A binder at this site on a bacterial HEPN domain-containing protein had to grip helices rich in alanine and glycine. Such residues offer little side chain to enclose, and the polar groups among them need hydrogen-bond partners if they are buried. All structures and binding effects described here were model predictions, and experiments might show something different.

Target sequence: MIPLVELDKIARARLEDAETLFAAGRFDGATYVCGYAVEVALKARICRTLNWPEFPSTGVEFQAYRSFQTHELDVLLRLSGQEPRVKENHFTLWNAVANWKAESRYNVIGTAQPGNSGAMIQATEALLAVL

Starting nanobody sequence: EVQLVESGGGLVQPGGSLRLSCTASGMIDNIFYMGWYRQAPGNQRELAATIFNNGSTLYADSVKGRFTISRDKNTVYLQMNSLKPEDTAVYYCHLGLFSRGRPLEEYWGQGTQVTVSS

Here is the predicted structure of the unmutated complex.
Amino acid sequence: MIPLVELDKIARARLEDAETLFAAGRFDGATYVCGYAVEVALKARICRTLNWPEFPSTGVEFQAYRSFQTHELDVLLRLSGQEPRVKENHFTLWNAVANWKAESRYNVIGTAQPGNSGAMIQATEALLAVL
Amino acid sequence: EVQLVESGGGLVQPGGSLRLSCTASGMIDNIFYMGWYRQAPGNQRELAATIFNNGSTLYADSVKGRFTISRDKNTVYLQMNSLKPEDTAVYYCHLGLFSRGRPLEEYWGQGTQVTVSS
């Protein structure tokens, strides 16, 4: 189980990791890590919506919460209760992150373009402020 | 008070070009992104293109390679080339204001009609 306050710290740390990788020209890695900043921020929102002090983190802890065991950002957004608000009021931000998949770790090197990576990182900073 | 003034819409034949512009004014020293959404009759509003304050751009797949977004200070442009009938829509300027310690604020233009018809 991961406490809510730690989820907030982790989300910020992954965003800072992505910014560091981006500044070094490591766009594939920056994009990959940035998606986890969004995922963890969504998990923190889920905890707030459900009044949970902590989120499952191991296979055993997920046994009663199988629907929450996912990297799919659209599923996590729906579970967070924020999907209508984000898609209506912040769709530009969401569109910048929505296609991220955990499988991007297997992408051919050079797949992440600097412009798309930069847009995703900027959108993620703003999303962390509104989720 | 924030204001968005759009121009450049009109009627054009398939394969033609248009250039949209939108100028933002008011308390806007924290522009985070500017862009264009479009809405055809009976459809939901969809992103066409966005440019962020760091110069990064996003395009809808349907316009990629044909549309180019650019920004000069408080004015955003959308150069629309190789226009198709399915590009017919009202195009709305979209502005996002953001900086650390301030809430995200979004503003919409009144829309400009683009019609692509033979």
């Amino acid at each position: 189980m991961i406490p809510l306050v730690e989820l907030d710290k982790i989300a910020r740390a992954r965003l800072e990791d992505a910014e560091t990788l981006f500044a070094a020209g490591r766009f594939d890695g920056a994009t990959y890590v940035c998606g986890y900043a969004v995922e963890v921020a969504l998990k923190a929102r889920i905890c707030r919506t459900l009044n949970w002090p902590e989120f499952p983190s191991t296979g055993v802890e997920f046994q009663a919460y199988r629907s929450f065991q996912t990297h799919e950002l659209d599923v996590l957004l729906r579970l967070s209760g924020q999907e209508p608000r984000v898609k209506e009021n912040h769709f530009t931000l969401w569109n910048a992150v929505a296609n991220w998949k955990a499988e991007s770790r297997y992408n051919v090197i050079g797949t992440a373009q600097p412009g798309n990576s930069g847009a995703m990182i900027q959108a993620t900073e703003a999303l962390l402020a509104v989720l | 008070e924030v204001q968005l003034v759009e121009s450049g819409g009109g009627l054009v034949q398939p394969g033609g070009s248009l250039r949209l512009s939108c100028t933002a004014s008011g308390m806007i020293d924290n522009i985070f992104y500017m862009g264009w959404y479009r809405q055809a009759p009976g459809n939901q509003r969809e992103l066409a293109a966005t440019i962020f304050n760091n110069g990064s751009t996003l395009y809808a797949d349907s316009v990629k390679g044909r549309f180019t977004i650019s920004r000069d200070k408080n004015t955003v442009y959308l150069q629309m080339n190789s226009l198709k009938p399915e590009d017919t829509a009202v195009y709305y300027c979209h502005l996002g204001l953001f900086s650390r310690g301030r809430p995200l604020e979004e503003y919409w233009g009144q829309g400009t009609q683009v019609t692509v018809s033979s």

Residues were numbered sequentially along each chain, without an antibody numbering scheme. At the start, the binder's CDR2 lay along target residues Gly115 to Ala123, its CDR3 reached Glu125 to Val130, and its Tyr37 and His94 hydrogen-bonded to target Thr92.

The F98L mutant was predicted to be deleterious relative to the starting design, which remained the running best. In CDR3, Phe98 had covered target Glu125, Ala126 and Ala129, whereas leucine reached only Ala126. A broad ring probably spanned these adjacent helical turns better than a branched side chain.

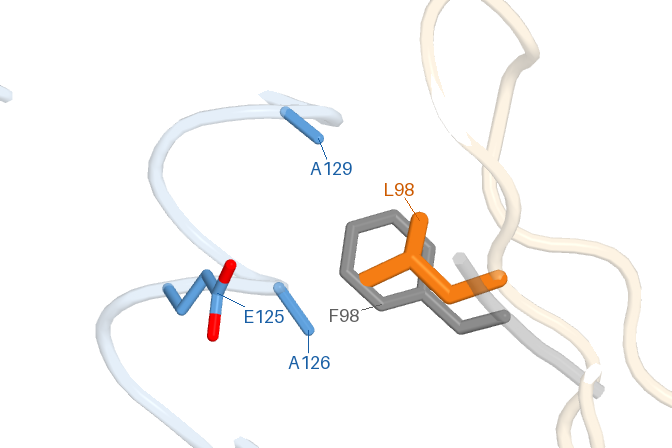
F98L is shown beside target Glu125, Ala126 and Ala129, with the old side chain gray, the new one orange and target residues blue. Only one of the repeated predictions is pictured each time, with dashes for its possible hydrogen bonds; the description keeps to bonds found in a majority of the models.

N53S/T57L/L104Y gave a predicted gain and became the running best. In CDR3, Tyr104 kept leucine's contacts with target Leu93 and Val130 and exchanged His90 for Ala126. In CDR2, Ser53 gave up a hydrogen bond to target Gln122, and Leu57 made no lasting contact. The binder shifted, allowing its framework Tyr37 and Gln44 to bond to the backbone of target Phe91 and Pro84, respectively. No single substitution could be credited.

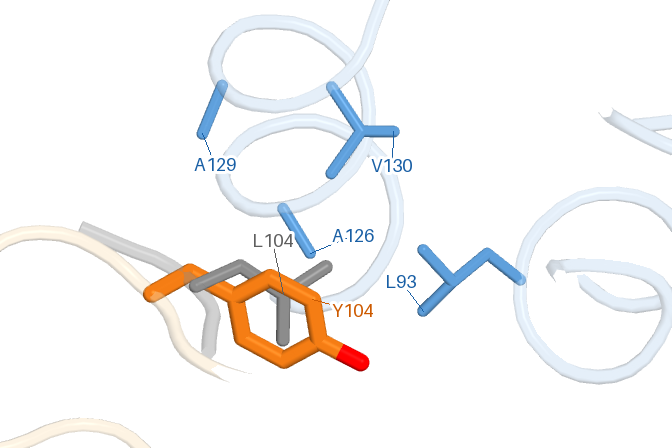
L104Y is shown near target Leu93, Ala126, Ala129 and Val130, with the old binder overlaid on the new pose.

L58R/F98S/E106L was expected to be a far weaker binder. Previously, binder Leu58 in CDR2 had rested against target Asn95, Phe98 had covered target Gln122, Glu125 and Ala126, and Glu106 in CDR3 had hydrogen-bonded to target His90. The mutant could not be placed reliably, so lost ring packing and hydrogen bonding were only plausible causes.

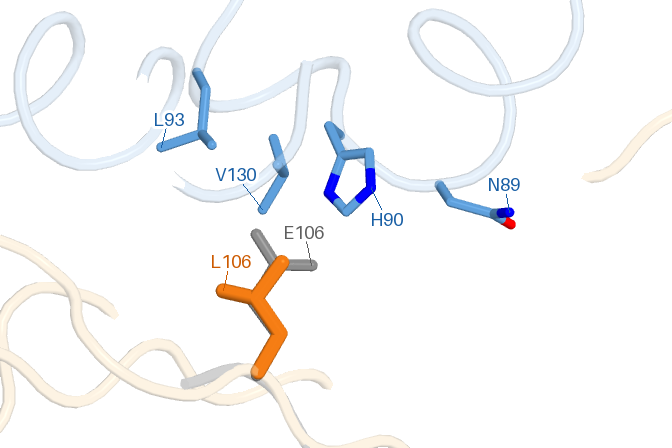
E106L is modelled on the earlier pose near target Asn89, His90, Leu93 and Val130.

A large predicted loss followed F32Y/Y33H/F52L. In CDR1, Phe32 had contacted target Leu93, Gln122 and Ala123, while binder Tyr33 and Phe52 both met target Thr92. No dependable pose emerged. Making two rings more polar and removing another may have disrupted this aromatic cluster.

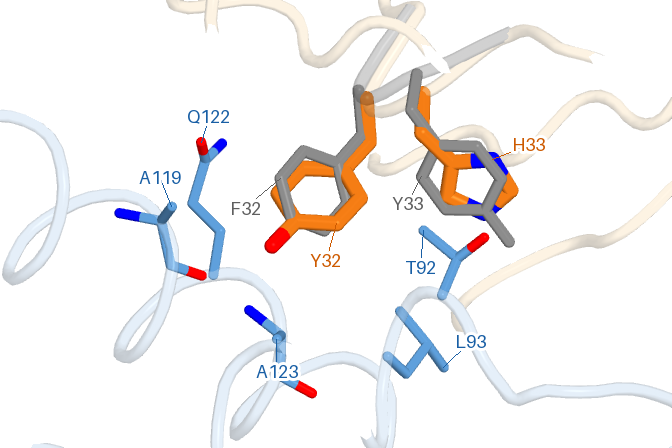
F32Y/Y33H is modelled on the earlier pose near target Thr92, Leu93, Gln122 and Ala123.

T50H/Y104I/E106N was predicted to be strongly deleterious. It replaced CDR2's Thr50, a compact hydrogen-bond partner of target Thr92, along with the tyrosine over target Leu93, Ala126 and Val130 and the glutamate bonded to target His90. Histidine might have crowded the interface, but the mutant's placement was too uncertain to tell.

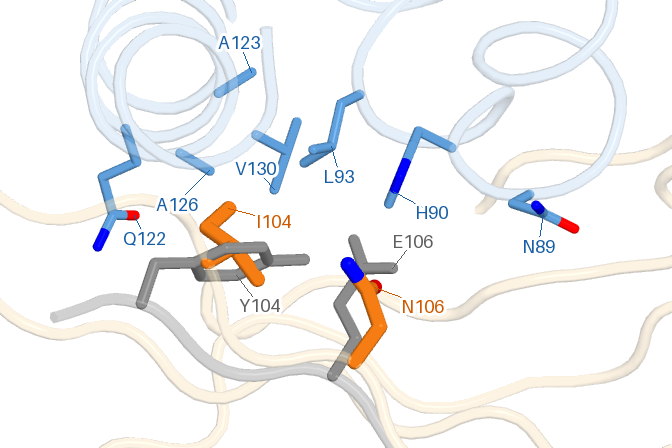
Y104I/E106N is modelled on the earlier pose near target His90, Leu93, Ala126 and Val130.

S56G produced a predicted loss. Ser56 in CDR2 had no persistent target contact, and glycine only grazed target Gly115 and Asn116. The binder moved, gaining hydrogen bonds to target Asn116 and Thr92 but losing those to the Phe91 and Pro84 backbone. Local contacts did not explain the result.

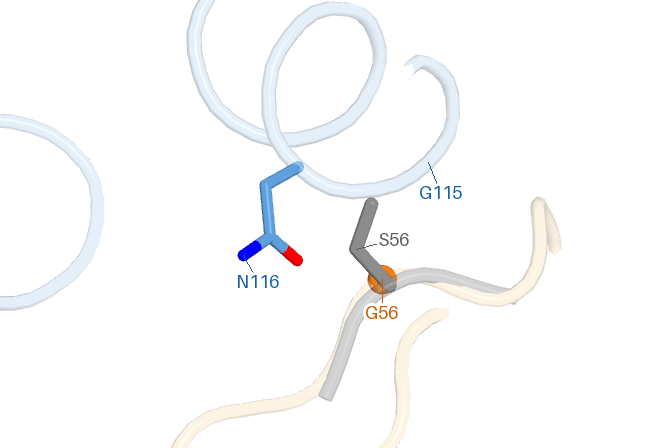
S56G is shown near target Gly115 and Asn116, with the old binder overlaid on the new pose.

With Y33N/F98Y/E106R, the nanobody was expected to be a much weaker binder. The substitutions removed a ring from target Thr92, added a hydroxyl to the ring on target Gln122, Glu125 and Ala126, and reversed the charge beside target His90. Any of these could have hurt, and no trustworthy pose was available to distinguish them.

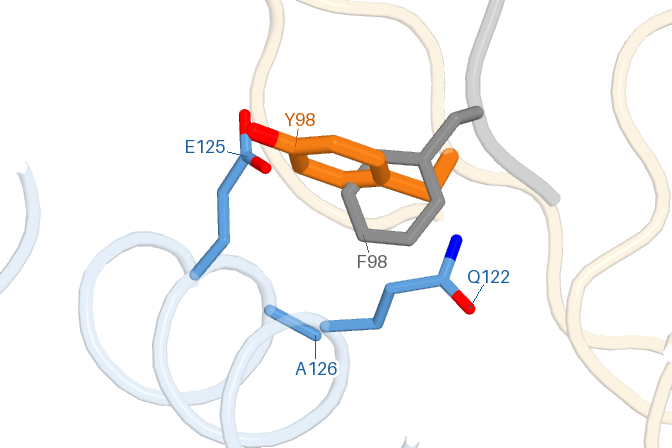
F98Y is modelled on the earlier pose near target Gln122, Glu125 and Ala126.

N30K/F98L/Y104L brought a large predicted loss. Asn30 in CDR1 had made no stable contact, while the two CDR3 rings had covered target Leu93 and the helix from Gln122 to Val130. Leucines probably covered less, although the new contacts were uncertain and the lysine could also have contributed.

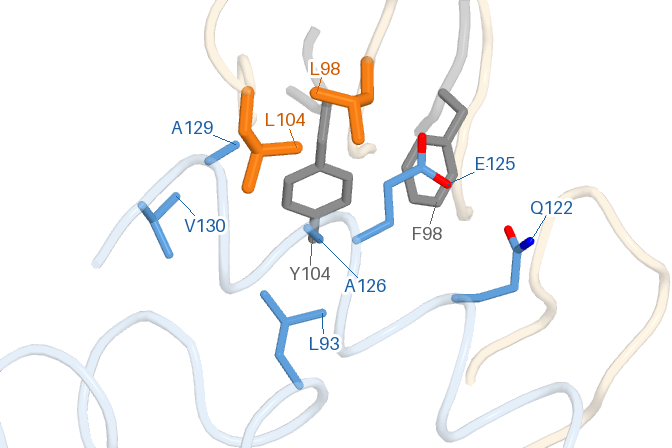
F98L/Y104L is shown near target Leu93, Gln122, Glu125, Ala126 and Val130.

F52E was predicted to be strongly deleterious. Phe52 in CDR2 had leaned on target Thr92, whereas glutamate merely brushed target Ala119, and binder Tyr37 lost its bond to the Thr92 backbone. A carboxylate, costly to strip of water, seemed poorly suited to this largely nonpolar patch.

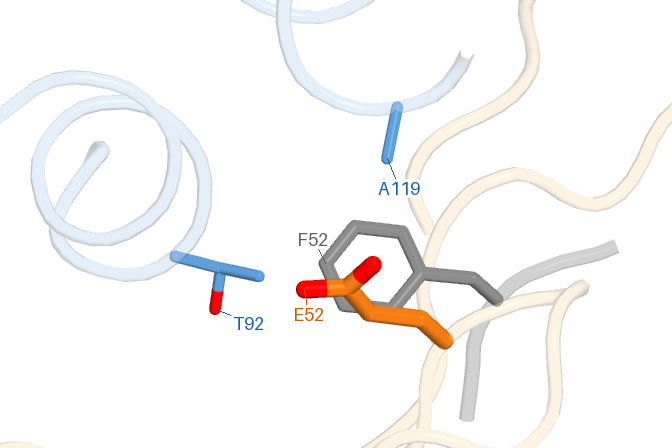
F52E is shown near target Thr92 and Ala119.

The I28T/F32L/Y104L mutant was expected to be a weaker binder. Position 28 in CDR1 had no regular target contact before or after. Binder Leu32 kept target Gln122 but lost Leu93 and Ala123, while binder Leu104 kept target Val130 and traded Leu93 and Ala126 for His90. Reduced ring coverage may have outweighed the extra packing that binder Phe52 found in the shifted pose.

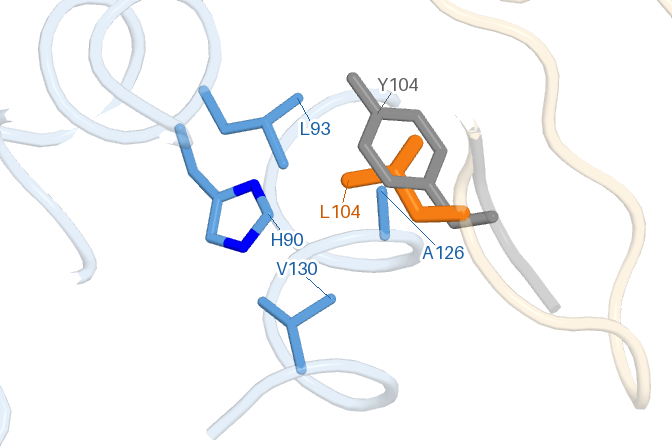
Y104L is shown near target His90, Leu93, Ala126 and Val130, with the old binder overlaid on the new pose.

For Y33Q/N54S/F98L, the outcome was a predicted loss. As the pose shifted, binder Gln33 gained a hydrogen bond to the target's Thr92 backbone and binder Tyr37 lost one. Ser54 in CDR2 touched target Gly115 without asparagine's hydrogen bond, and binder Leu98 retained only target Gln122, echoing the reduced coverage of F98L alone.

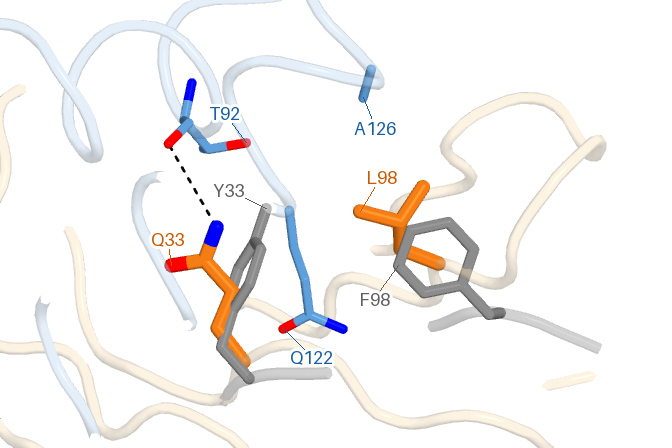
Y33Q/F98L is shown near target Thr92, Gln122 and Ala126, with the old binder overlaid on the new pose.

F52W was predicted to be beneficial and was carried into the running best. Where phenylalanine had contacted only target Thr92, tryptophan also reached Leu93, Ala119, Gln122 and Ala123. The small alanines apparently left room for the indole to bridge both helices. The binder repositioned, and its Ser53 backbone bonded to target Gln122, while the bonds to target Phe91 and Pro84 disappeared.

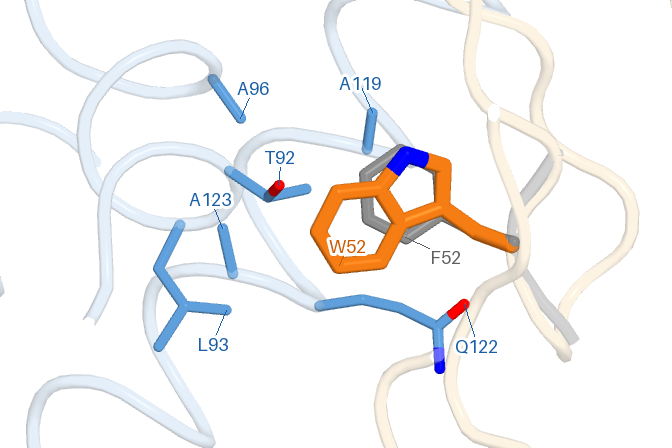
F52W is shown near target Thr92, Leu93, Ala119, Gln122 and Ala123, with the old binder overlaid on the new pose.

F32L/Y33F/Y104L was predicted to be roughly neutral and was not kept. Binder Leu32 lost target Ala126 and binder Leu104 lost target Leu93, but Phe33 in CDR1 picked up that leucine. Because F32L/Y104L had earlier been part of a predicted loss, the binder's Trp52 or Phe33 may have compensated here, or I28T may have caused the earlier harm.

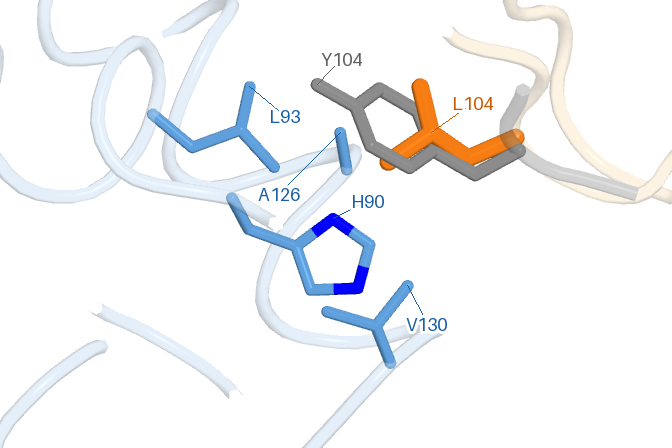
Y104L is shown near target His90, Leu93, Ala126 and Val130.

Y33F/S56G/L58N was expected to be a stronger binder and became the running best. Binder Phe33 still rested on target Thr92, and Asn58 in CDR2 exchanged leucine's packing against target Ala96, Asn116 and Ala119 for a hydrogen bond to Asn95. Binder Gly56 made only glancing contact where serine had packed, but the neighbouring Leu57 backbone gained bonds to target Gly115 and Asn116. Glycine may have eased that approach, although its predicted loss alone in an earlier design suggested that any benefit depended on context.

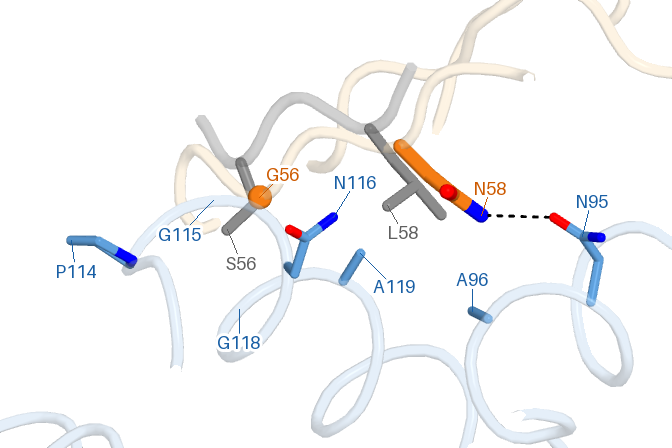
S56G/L58N is shown near target Asn95, Ala96, Gly115, Asn116 and Ala119.

W52Q/N54D/G56L led to a large predicted loss. It removed the bridging indole, put a charge where binder Asn54 had bonded to the target's Gly118 backbone, and added bulk beside target Gly115 and Ala119. Each could have unsettled CDR2, but no reliable pose showed how.

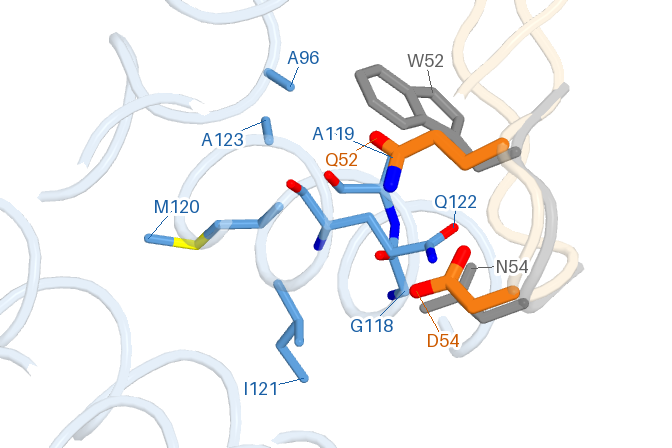
W52Q/N54D is modelled on the earlier pose near target Gly118, Ala119, Gln122 and Ala123.

The best design overall carried Y33F/F52W/N53S/S56G/T57L/L58N/L104Y. Its interface was confidently modelled, and it was expected to be a far stronger binder than the starting nanobody.

Final sequence: EVQLVESGGGLVQPGGSLRLSCTASGMIDNIFFMGWYRQAPGNQRELAATIWSNGGLNYADSVKGRFTISRDKNTVYLQMNSLKPEDTAVYYCHLGLFSRGRPYEEYWGQGTQVTVSS

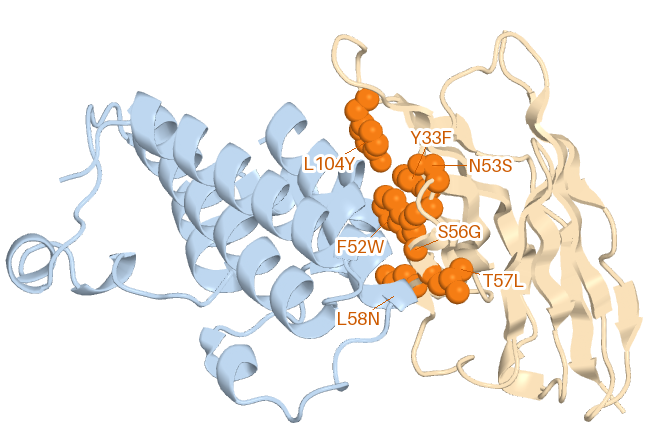
The final complex is shown with the target pale blue, the binder pale orange and side chains that differ from the start as orange spheres.

The predictions favored broad rings over the target's alanine-rich surface. The clearest cases were binder Trp52, spanning both helices, and Phe98, covering target Glu125, Ala126 and Ala129. Binder Phe32, Phe33 and Tyr104 extended that packing, though leucines at 32 and 104 were tolerated in one setting. The favored design also supplied neutral hydrogen-bond partners: Tyr37 and His94 for target Thr92, Ser53 and Asn54 for target Gln122, Asn58 for target Asn95, and the Leu57 backbone for target Gly115 and Asn116. Their individual contributions were not isolated. The predictions argued most directly against glutamate at binder position 52 and leucine at 98 and, from combined substitutions only, against smaller polar residues at 33 or replacing Glu106.